The target is an OmpR/PhoB-type DNA-binding domain containing protein: MNSLEKLGLEVCAYTLLGSRTQAASLMALLNANGRIVGWETVAQAKAWKMETVTDVPQNAAKVRVCLLRESMADVGIGGLIQTHEGIGYSLPEPGRTSVIERLMEELS

The starting nanobody, numbered sequentially along its chain: QVKLEESGGGSVQTGGSLRLTCAASGRTSRSEVMGWFRQAPGKEREFVSGINWAGDYTGYADSVKGRFTISRDNAKNTVDLQMNSLKPEDTAIYYCAALNFVKEGGRNLMKLYWGQGTQVTVSS

A model of the two together, with the target as the first chain:
Amino acid sequence: MNSLEKLGLEVCAYTLLGSRTQAASLMALLNANGRIVGWETVAQAKAWKMETVTDVPQNAAKVRVCLLRESMADVGIGGLIQTHEGIGYSLPEPGRTSVIERLMEELS
Amino acid sequence: QVKLEESGGGSVQTGGSLRLTCAASGRTSRSEVMGWFRQAPGKEREFVSGINWAGDYTGYADSVKGRFTISRDNAKNTVDLQMNSLKPEDTAIYYCAALNFVKEGGRNLMKLYWGQGTQVTVSS
Repeated sequence: MNSLEKLGLEVCAYTLLGSRTQAASLMALLNANGRIVGWETVAQAKAWKMETVTDVPQNAAKVRVCLLRESMADVGIGGLIQTHEGIGYSLPEPGRTSVIERLMEELS
Repeated sequence: QVKLEESGGGSVQTGGSLRLTCAASGRTSRSEVMGWFRQAPGKEREFVSGINWAGDYTGYADSVKGRFTISRDNAKNTVDLQMNSLKPEDTAIYYCAALNFVKEGGRNLMKLYWGQGTQVTVSS
């Protein structure tokens, strides 16, 4: 997926979830293509940017993911984020494809 | 089908400013995402900045952050890129881009549109 398409999906996520923080966290997981994203990266995810600096408490990521899971469930794409204790989070297939389809539906 | 026309390019000295404008015409939508890309000689086209329809979600490449500002005017169907503190490294063809979300045959699609580009040259 090219840079403009990633930008478009991030706008979809912002529109659907109503939160810059949640959109950024979801895009970090989507861009990892099913790989584990470290909890530091999730805790510091920012809009339009994937690089983050560490030094946040691990519970910040847990709170962000808890809220993200809740918002995703509210829009029919819940239960798809996997926890890897002490490491981070992933959004594997087929859930990743389901999320992308739901995001695109929001603005189509 | 959206037509994008860039304007405002030109030559300036290091430290100067330019304002690029992209005018969109044709079938536009409130789900539209617009942005600026640039391509320097011998390099790949790179993202510069982007903005959603509402104008409340913006982003910038690290190389331009703090120097460039993206904005839009929905009454005029334009998106502007204010470029300040220009450097020779900013020399490139700048392209406006638009991304529309459409449903065709029951499928959700992203459609991409590009302008023809405008040259920006920053001399030392």

All structures and binding effects described here are computed predictions, not laboratory measurements.

## Candidate 1

Is the Y57T/A98P variant predicted to bind the target more tightly than the parent sequence, here the starting nanobody?

Result: No; predicted binding is far weaker, and both mutations are dropped. In the parent, CDR2 residue Y57 hydrogen-bonds to target E10 and lies against Y14, R20, A47 and W48, while A98 in CDR3 grazes target L4. The variant cannot be placed reliably. Losing the ring or constraining the backbone with proline could be responsible.

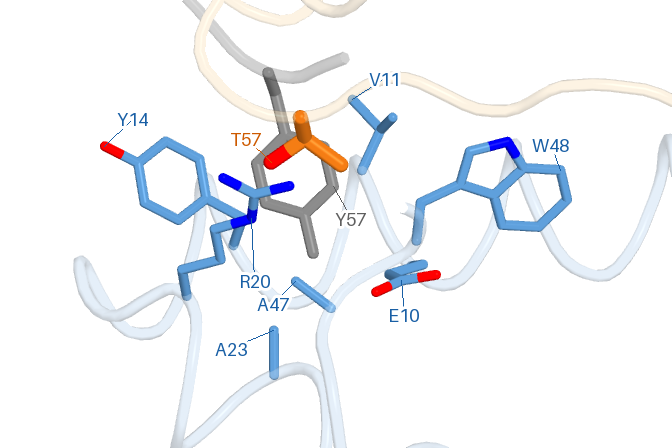
Y57T near target E10, Y14, R20 and W48, with the old side chain gray, the new one orange and target residues blue. Each close-up shows one of several predicted models, with close polar atoms joined by dashes; the discussion ignores those that don't recur across predictions.

## Candidate 2

Is predicted binding better after V33I and Y57F, or not?

Result: Better, yes, and this becomes the parent sequence. In CDR1, the larger I33 keeps valine's contacts with target L7 and V11 and adds L4 and G8 along the same helix. Binder F57 gives up the hydrogen bond to target E10 and contact with A47, but gains V11. Nearby, binder D56 trades a hydrogen bond to target Y14 for a salt bridge with R20. Fuller nonpolar coverage of the helix may explain the gain, though neither mutation is tested alone.

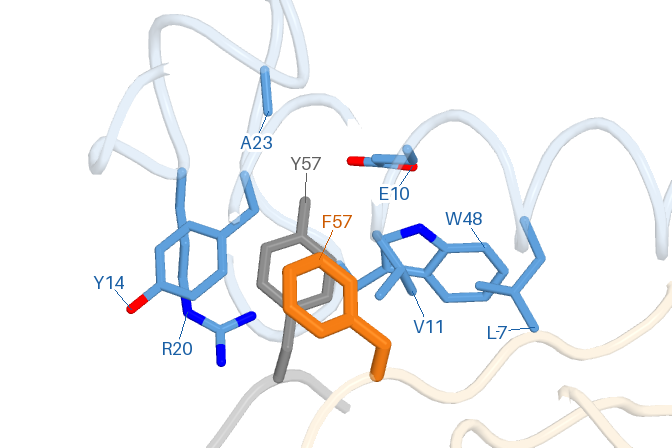
Y57F beside target E10, V11, Y14, R20 and W48.

## Candidate 3

Could you tell me whether the S31D/F101L variant is expected to lose or gain affinity relative to the parent sequence?

Result: It loses much of its predicted affinity and is discarded. In the parent, S31 in CDR1 hydrogen-bonds to the backbone of target L107, and F101 in CDR3 spans two target helices at G8, C12, M104 and L107. No dependable binding geometry emerges, and the effects of the added charge and missing ring cannot be separated.

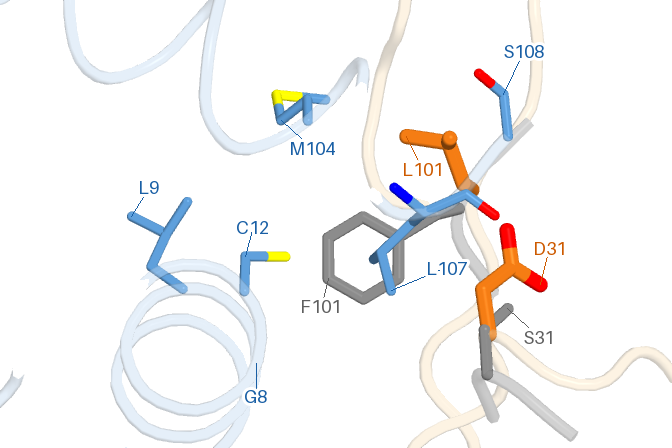
F101L and S31D near target G8, C12, M104 and L107.

## Candidate 4

With T58V and F101N, is modelled binding increased, decreased or unchanged?

Result: Essentially unchanged, so the parent sequence stays. Binder N101 loses target G8 and C12 but hydrogen-bonds to the backbone of M104, which may compensate. Binder E32 replaces S31 against target L107. In CDR2, V58 makes only glancing contact, as threonine does. An aromatic ring at binder position 101 is thus dispensable in this combination.

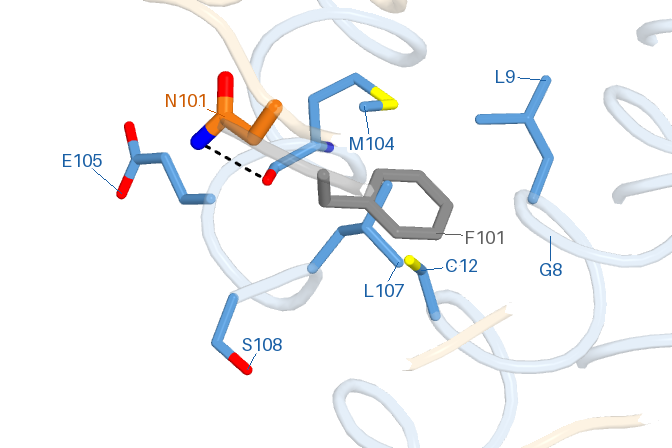
F101N among target G8, C12, M104 and L107.

## Candidate 5

Is the L99F/M110T variant predicted to hold the target more tightly than the parent sequence does?

Result: No; predicted binding is much weaker, and neither CDR3 mutation is kept. F99 retains leucine's contacts with target L4 and E5 and adds G8. However, M110 reaches target E5, L9 and M104, whereas the short T110 only brushes M104. Losing that bridge between helices is a plausible cost, although the bulkier F99 may also contribute.

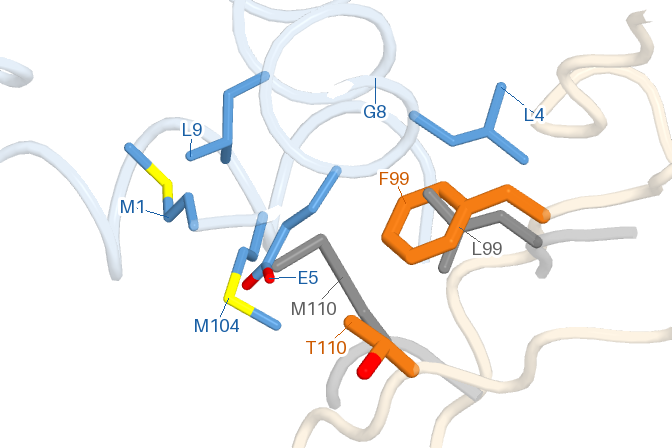
L99F and M110T near target L4, E5, G8, L9 and M104.

## Candidate 6

After N52S and N108Y, is computed binding better, or not?

Result: Yes, better, and both mutations join the parent sequence. In CDR3, binder Y108 loses asparagine's hydrogen bonds to target E105 and S108 but rests against M104, E105 and S108. In CDR2, the smaller S52 retains little of asparagine's contact with target V11, and binder D56 loses its salt bridge. A broad ring against the helix end may outweigh these losses, though the credit could be shared.

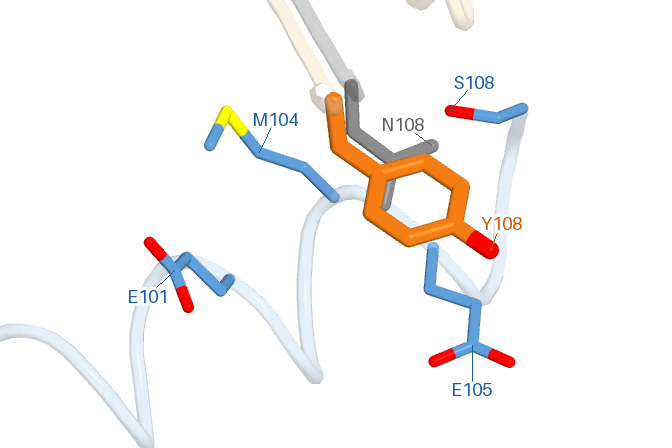
N108Y beside target E101, M104, E105 and S108.

## Candidate 7

Does the F57W/F101L variant lose or gain predicted affinity relative to the parent sequence?

Result: It loses a great deal, and the parent stands. Binder F57 normally sits against target E10, V11, Y14 and R20, while F101 covers target G8, C12, M104, L107 and S108. The variant has no trustworthy placement, perhaps because both patches are reshaped at once.

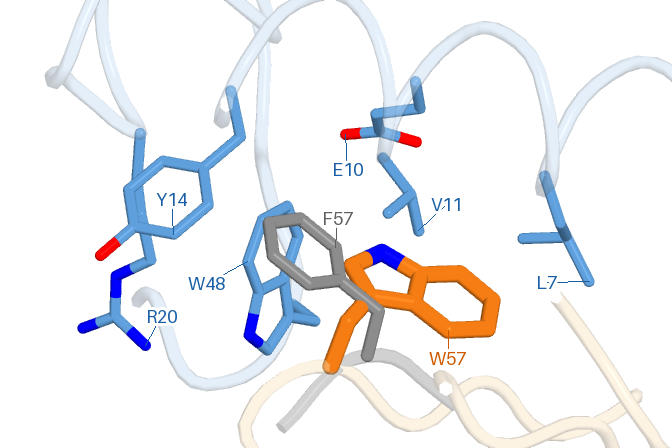
F57W near target E10, V11, Y14 and R20.

## Candidate 8

How would you classify predicted binding with D56Y and F101L: increased, decreased or unchanged?

Result: Sharply decreased, so the pair is dropped. The parent's D56 hydrogen-bonds to target R20 through its own backbone, which tyrosine could in principle also do. F101L again removes the ring between the target helices. With the variant's position uncertain, contacts cannot settle the cause.

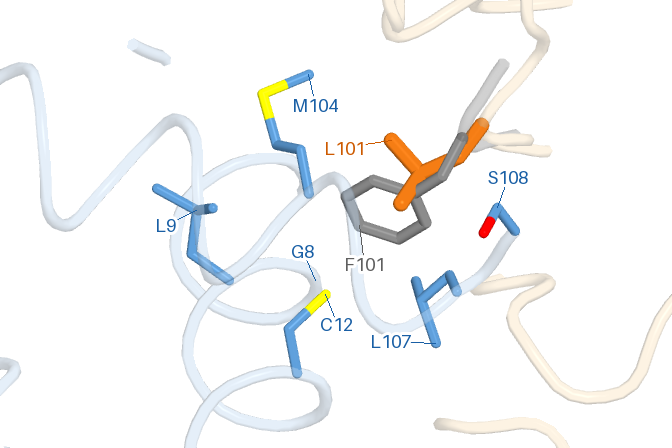
F101L among target G8, C12, M104, L107 and S108.

## Candidate 9

Is the F101L/V102M variant expected to bind more tightly than the parent sequence?

Result: No; expected binding is far weaker, and the parent is retained. Binder L101 keeps target M104, L107 and S108 but loses G8 and C12, without the hydrogen bond that N101 supplies. Next door, M102 loses valine's faint contact with target S108. F101L has now fared badly with several different partners, which casts suspicion on leucine without isolating it.

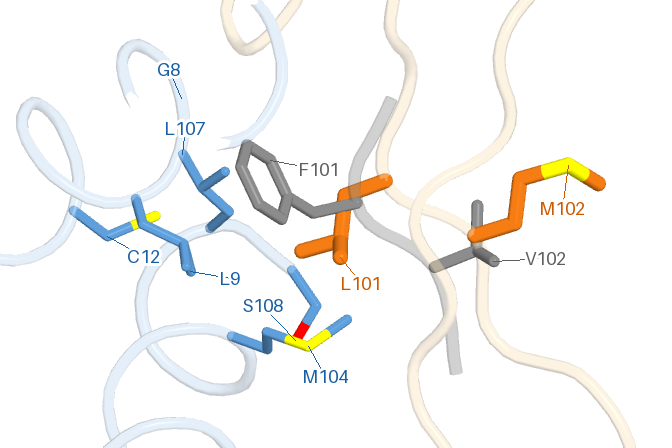
F101L and V102M near target G8, C12, M104, L107 and S108.

## Candidate 10

Is modelled binding better after F101P and K103R, or not?

Result: It is much worse, and neither mutation carries forward. Of phenylalanine's contacts, P101 keeps only target L107, while R103 loses lysine's light touch on target S108. Binder I33 also slips off target V11. Proline probably leaves this patch poorly covered and may bend CDR3.

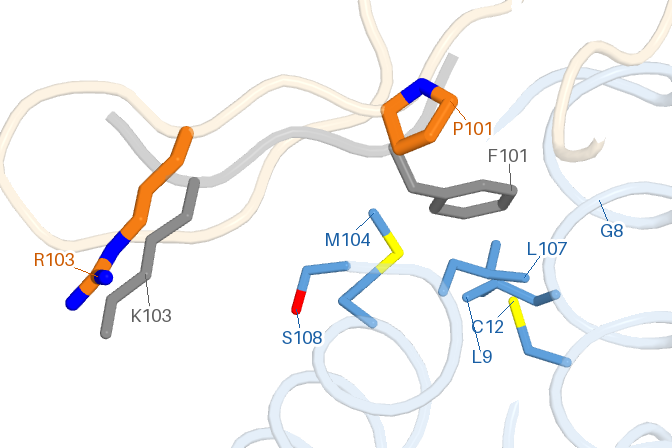
F101P and K103R near target G8, C12, L107 and S108.

## Candidate 11

Could you say whether the L99D/L112M variant loses or gains computed affinity against the parent sequence?

Result: It loses heavily and is set aside. In the parent's CDR3, L99 leans on target L4 and E5, and L112 skims target N2, L4 and E5. No reliable complex is predicted for the variant. Aspartate would put a negative charge beside a leucine and a glutamate, a likely mismatch, although L112M may matter too.

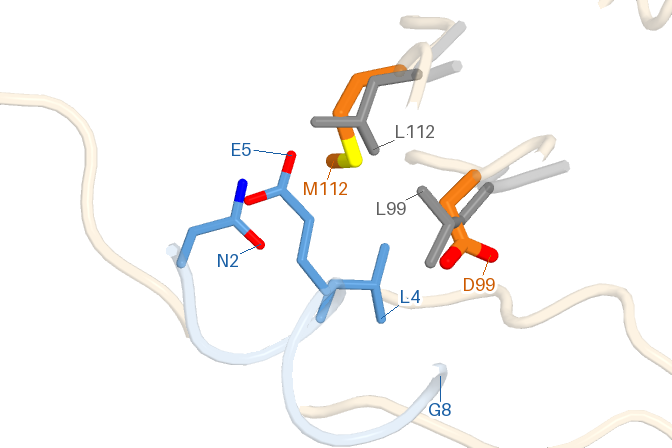
L99D and L112M beside target N2, L4, E5 and G8.

## Candidate 12

Do G55W and F101M leave predicted binding increased, decreased or unchanged?

Result: Decreased, so the parent sequence stays. Where G55 in CDR2 has no lasting contact, W55 meets target Y14 and hydrogen-bonds to T15. Binder M101 keeps most of phenylalanine's contacts but loses target C12. Meanwhile, binder D56 and F57 lose their hold on target R20, and binder S31 loses its hydrogen bond to target L107. The new contacts apparently fail to repay these losses.

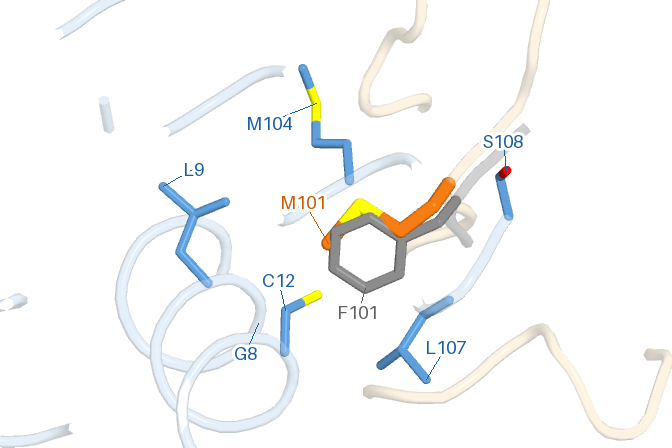
F101M among target G8, C12, M104 and L107.

## Candidate 13

Does the I33S/F101R variant bind more tightly than the parent sequence in the prediction?

Result: No; modelled binding is far weaker, and both mutations are discarded. The parent's I33 covers target L4, L7, G8 and V11, and its F101 occupies another largely nonpolar patch. The variant finds no convincing orientation. A small polar serine and a charged arginine plausibly suit these surfaces poorly.

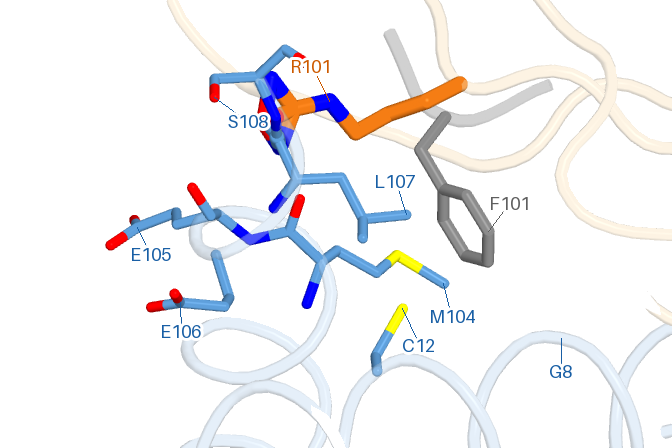
F101R near target G8, C12, M104 and L107.

## Candidate 14

Is expected binding better with I51L and F57W, or not?

Result: It is far worse, and the parent remains. In CDR2, L51 only grazes target L7, as isoleucine does. Binder W57 keeps target E10 and V11 but exchanges Y14 and R20 for L7 and W48. The larger ring may fit poorly beside Y14 and R20, though I51L could also alter the loop's support.

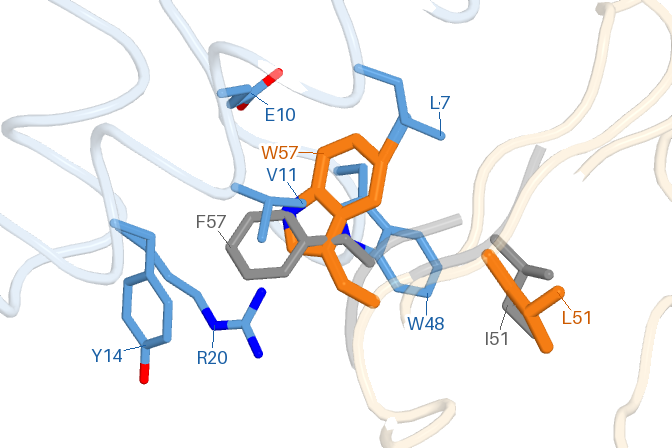
F57W and I51L near target L7, Y14, R20 and W48.

## Candidate 15

Relative to the parent sequence, does the S52A/F57Y variant lose or gain predicted affinity?

Result: It loses predicted affinity and is not kept. A52 sits closer against target V11 than serine does. Y57 restores the hydrogen bond to target E10 and adds L7 and W48, but leaves R20. The backbone hydrogen bond of binder D56 also moves from target R20 to W48. The gains do not explain the decline, but the shift away from R20 might.

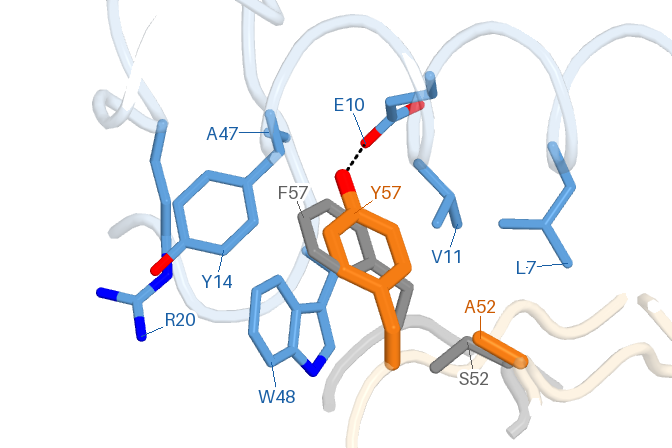
F57Y and S52A near target E10, V11, R20 and W48.

## Candidate 16

Is computed binding increased, decreased or unchanged by I51Y and F57L?

Result: Decreased, leaving the parent sequence in place. Despite its size, Y51 still only brushes target L7. L57 loses phenylalanine's contacts with target Y14 and R20 while gaining L7 and W48, and binder I33 loses target L7 and V11. Poorer coverage of this surface may be the cost of either mutation.

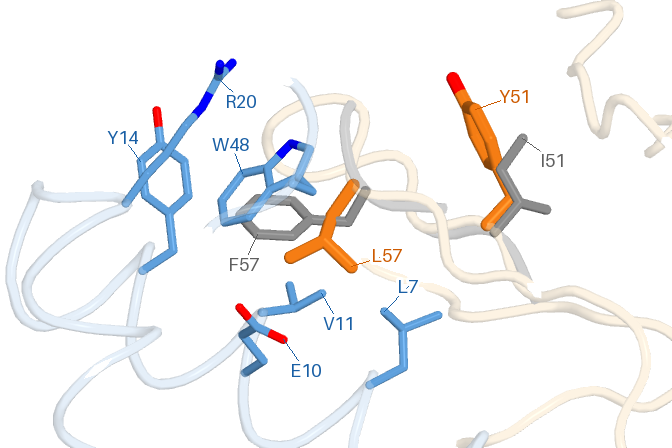
F57L and I51Y near target L7, V11, Y14 and R20.

## Candidate 17

Is the G35D/G59L variant predicted to bind more tightly than the parent sequence?

Result: No; predicted binding is much weaker, and the pair is dropped. The parent's G35 in CDR1 and G59 in CDR2 lie just within reach of target L4 and L7, respectively. The variant cannot be positioned with confidence. Added side chains may crowd these leucines or disturb the nanobody's fold.

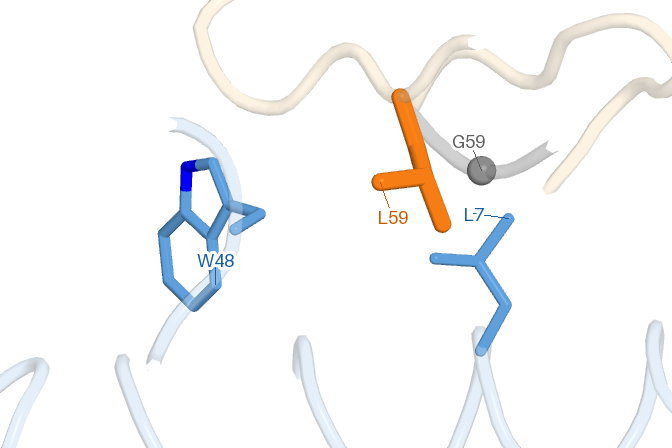
G59L beside target L7 and W48.

## The resulting design

Which design is best overall?

Candidate 6, carrying V33I, N52S, Y57F and N108Y, is predicted to bind far better than the starting nanobody, with a confidently modelled interface.

Its sequence: QVKLEESGGGSVQTGGSLRLTCAASGRTSRSEIMGWFRQAPGKEREFVSGISWAGDFTGYADSVKGRFTISRDNAKNTVDLQMNSLKPEDTAIYYCAALNFVKEGGRYLMKLYWGQGTQVTVSS

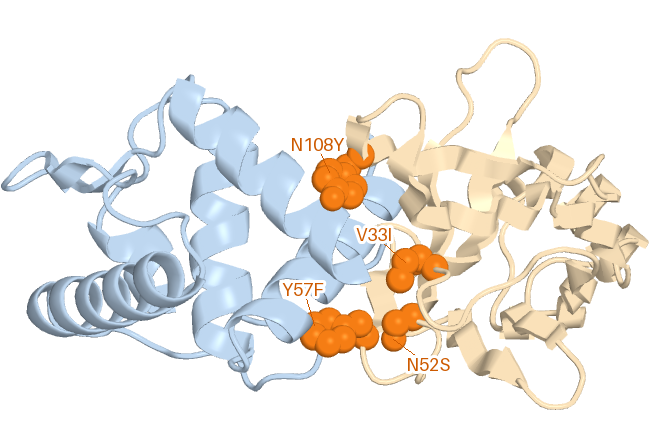
The whole final complex, with the target pale blue, the binder pale orange and side chains that differ from the start as orange spheres.

## What does this target want from a binder?

The predictions favor broad, mostly nonpolar coverage of the helices near the target's two ends, although paired mutations leave individual preferences tentative. Binder I33 and L99 cover the target's L4 to V11 stretch, supported by framework F37 and F47 at target L4. Phenylalanine is favored at binder position 57, where it reaches target Y14 and R20.

In CDR3, F101 and the long M110 bridge the helices, while aromatic Y108 covers target M104, E105 and S108. Asparagine at binder position 101 appears tolerated alongside T58V, possibly through its hydrogen bond. Binder S31 and the backbone of D56 supply polar links to target L107 and R20.

The predictions argue against charge at binder positions 31, 35, 99 and 101, small polar residues at 33, 57 and 110, leucine or proline at 101, tryptophan at 57 and bulk at 59. They also disfavor gaining new contacts at the price of leaving target R20.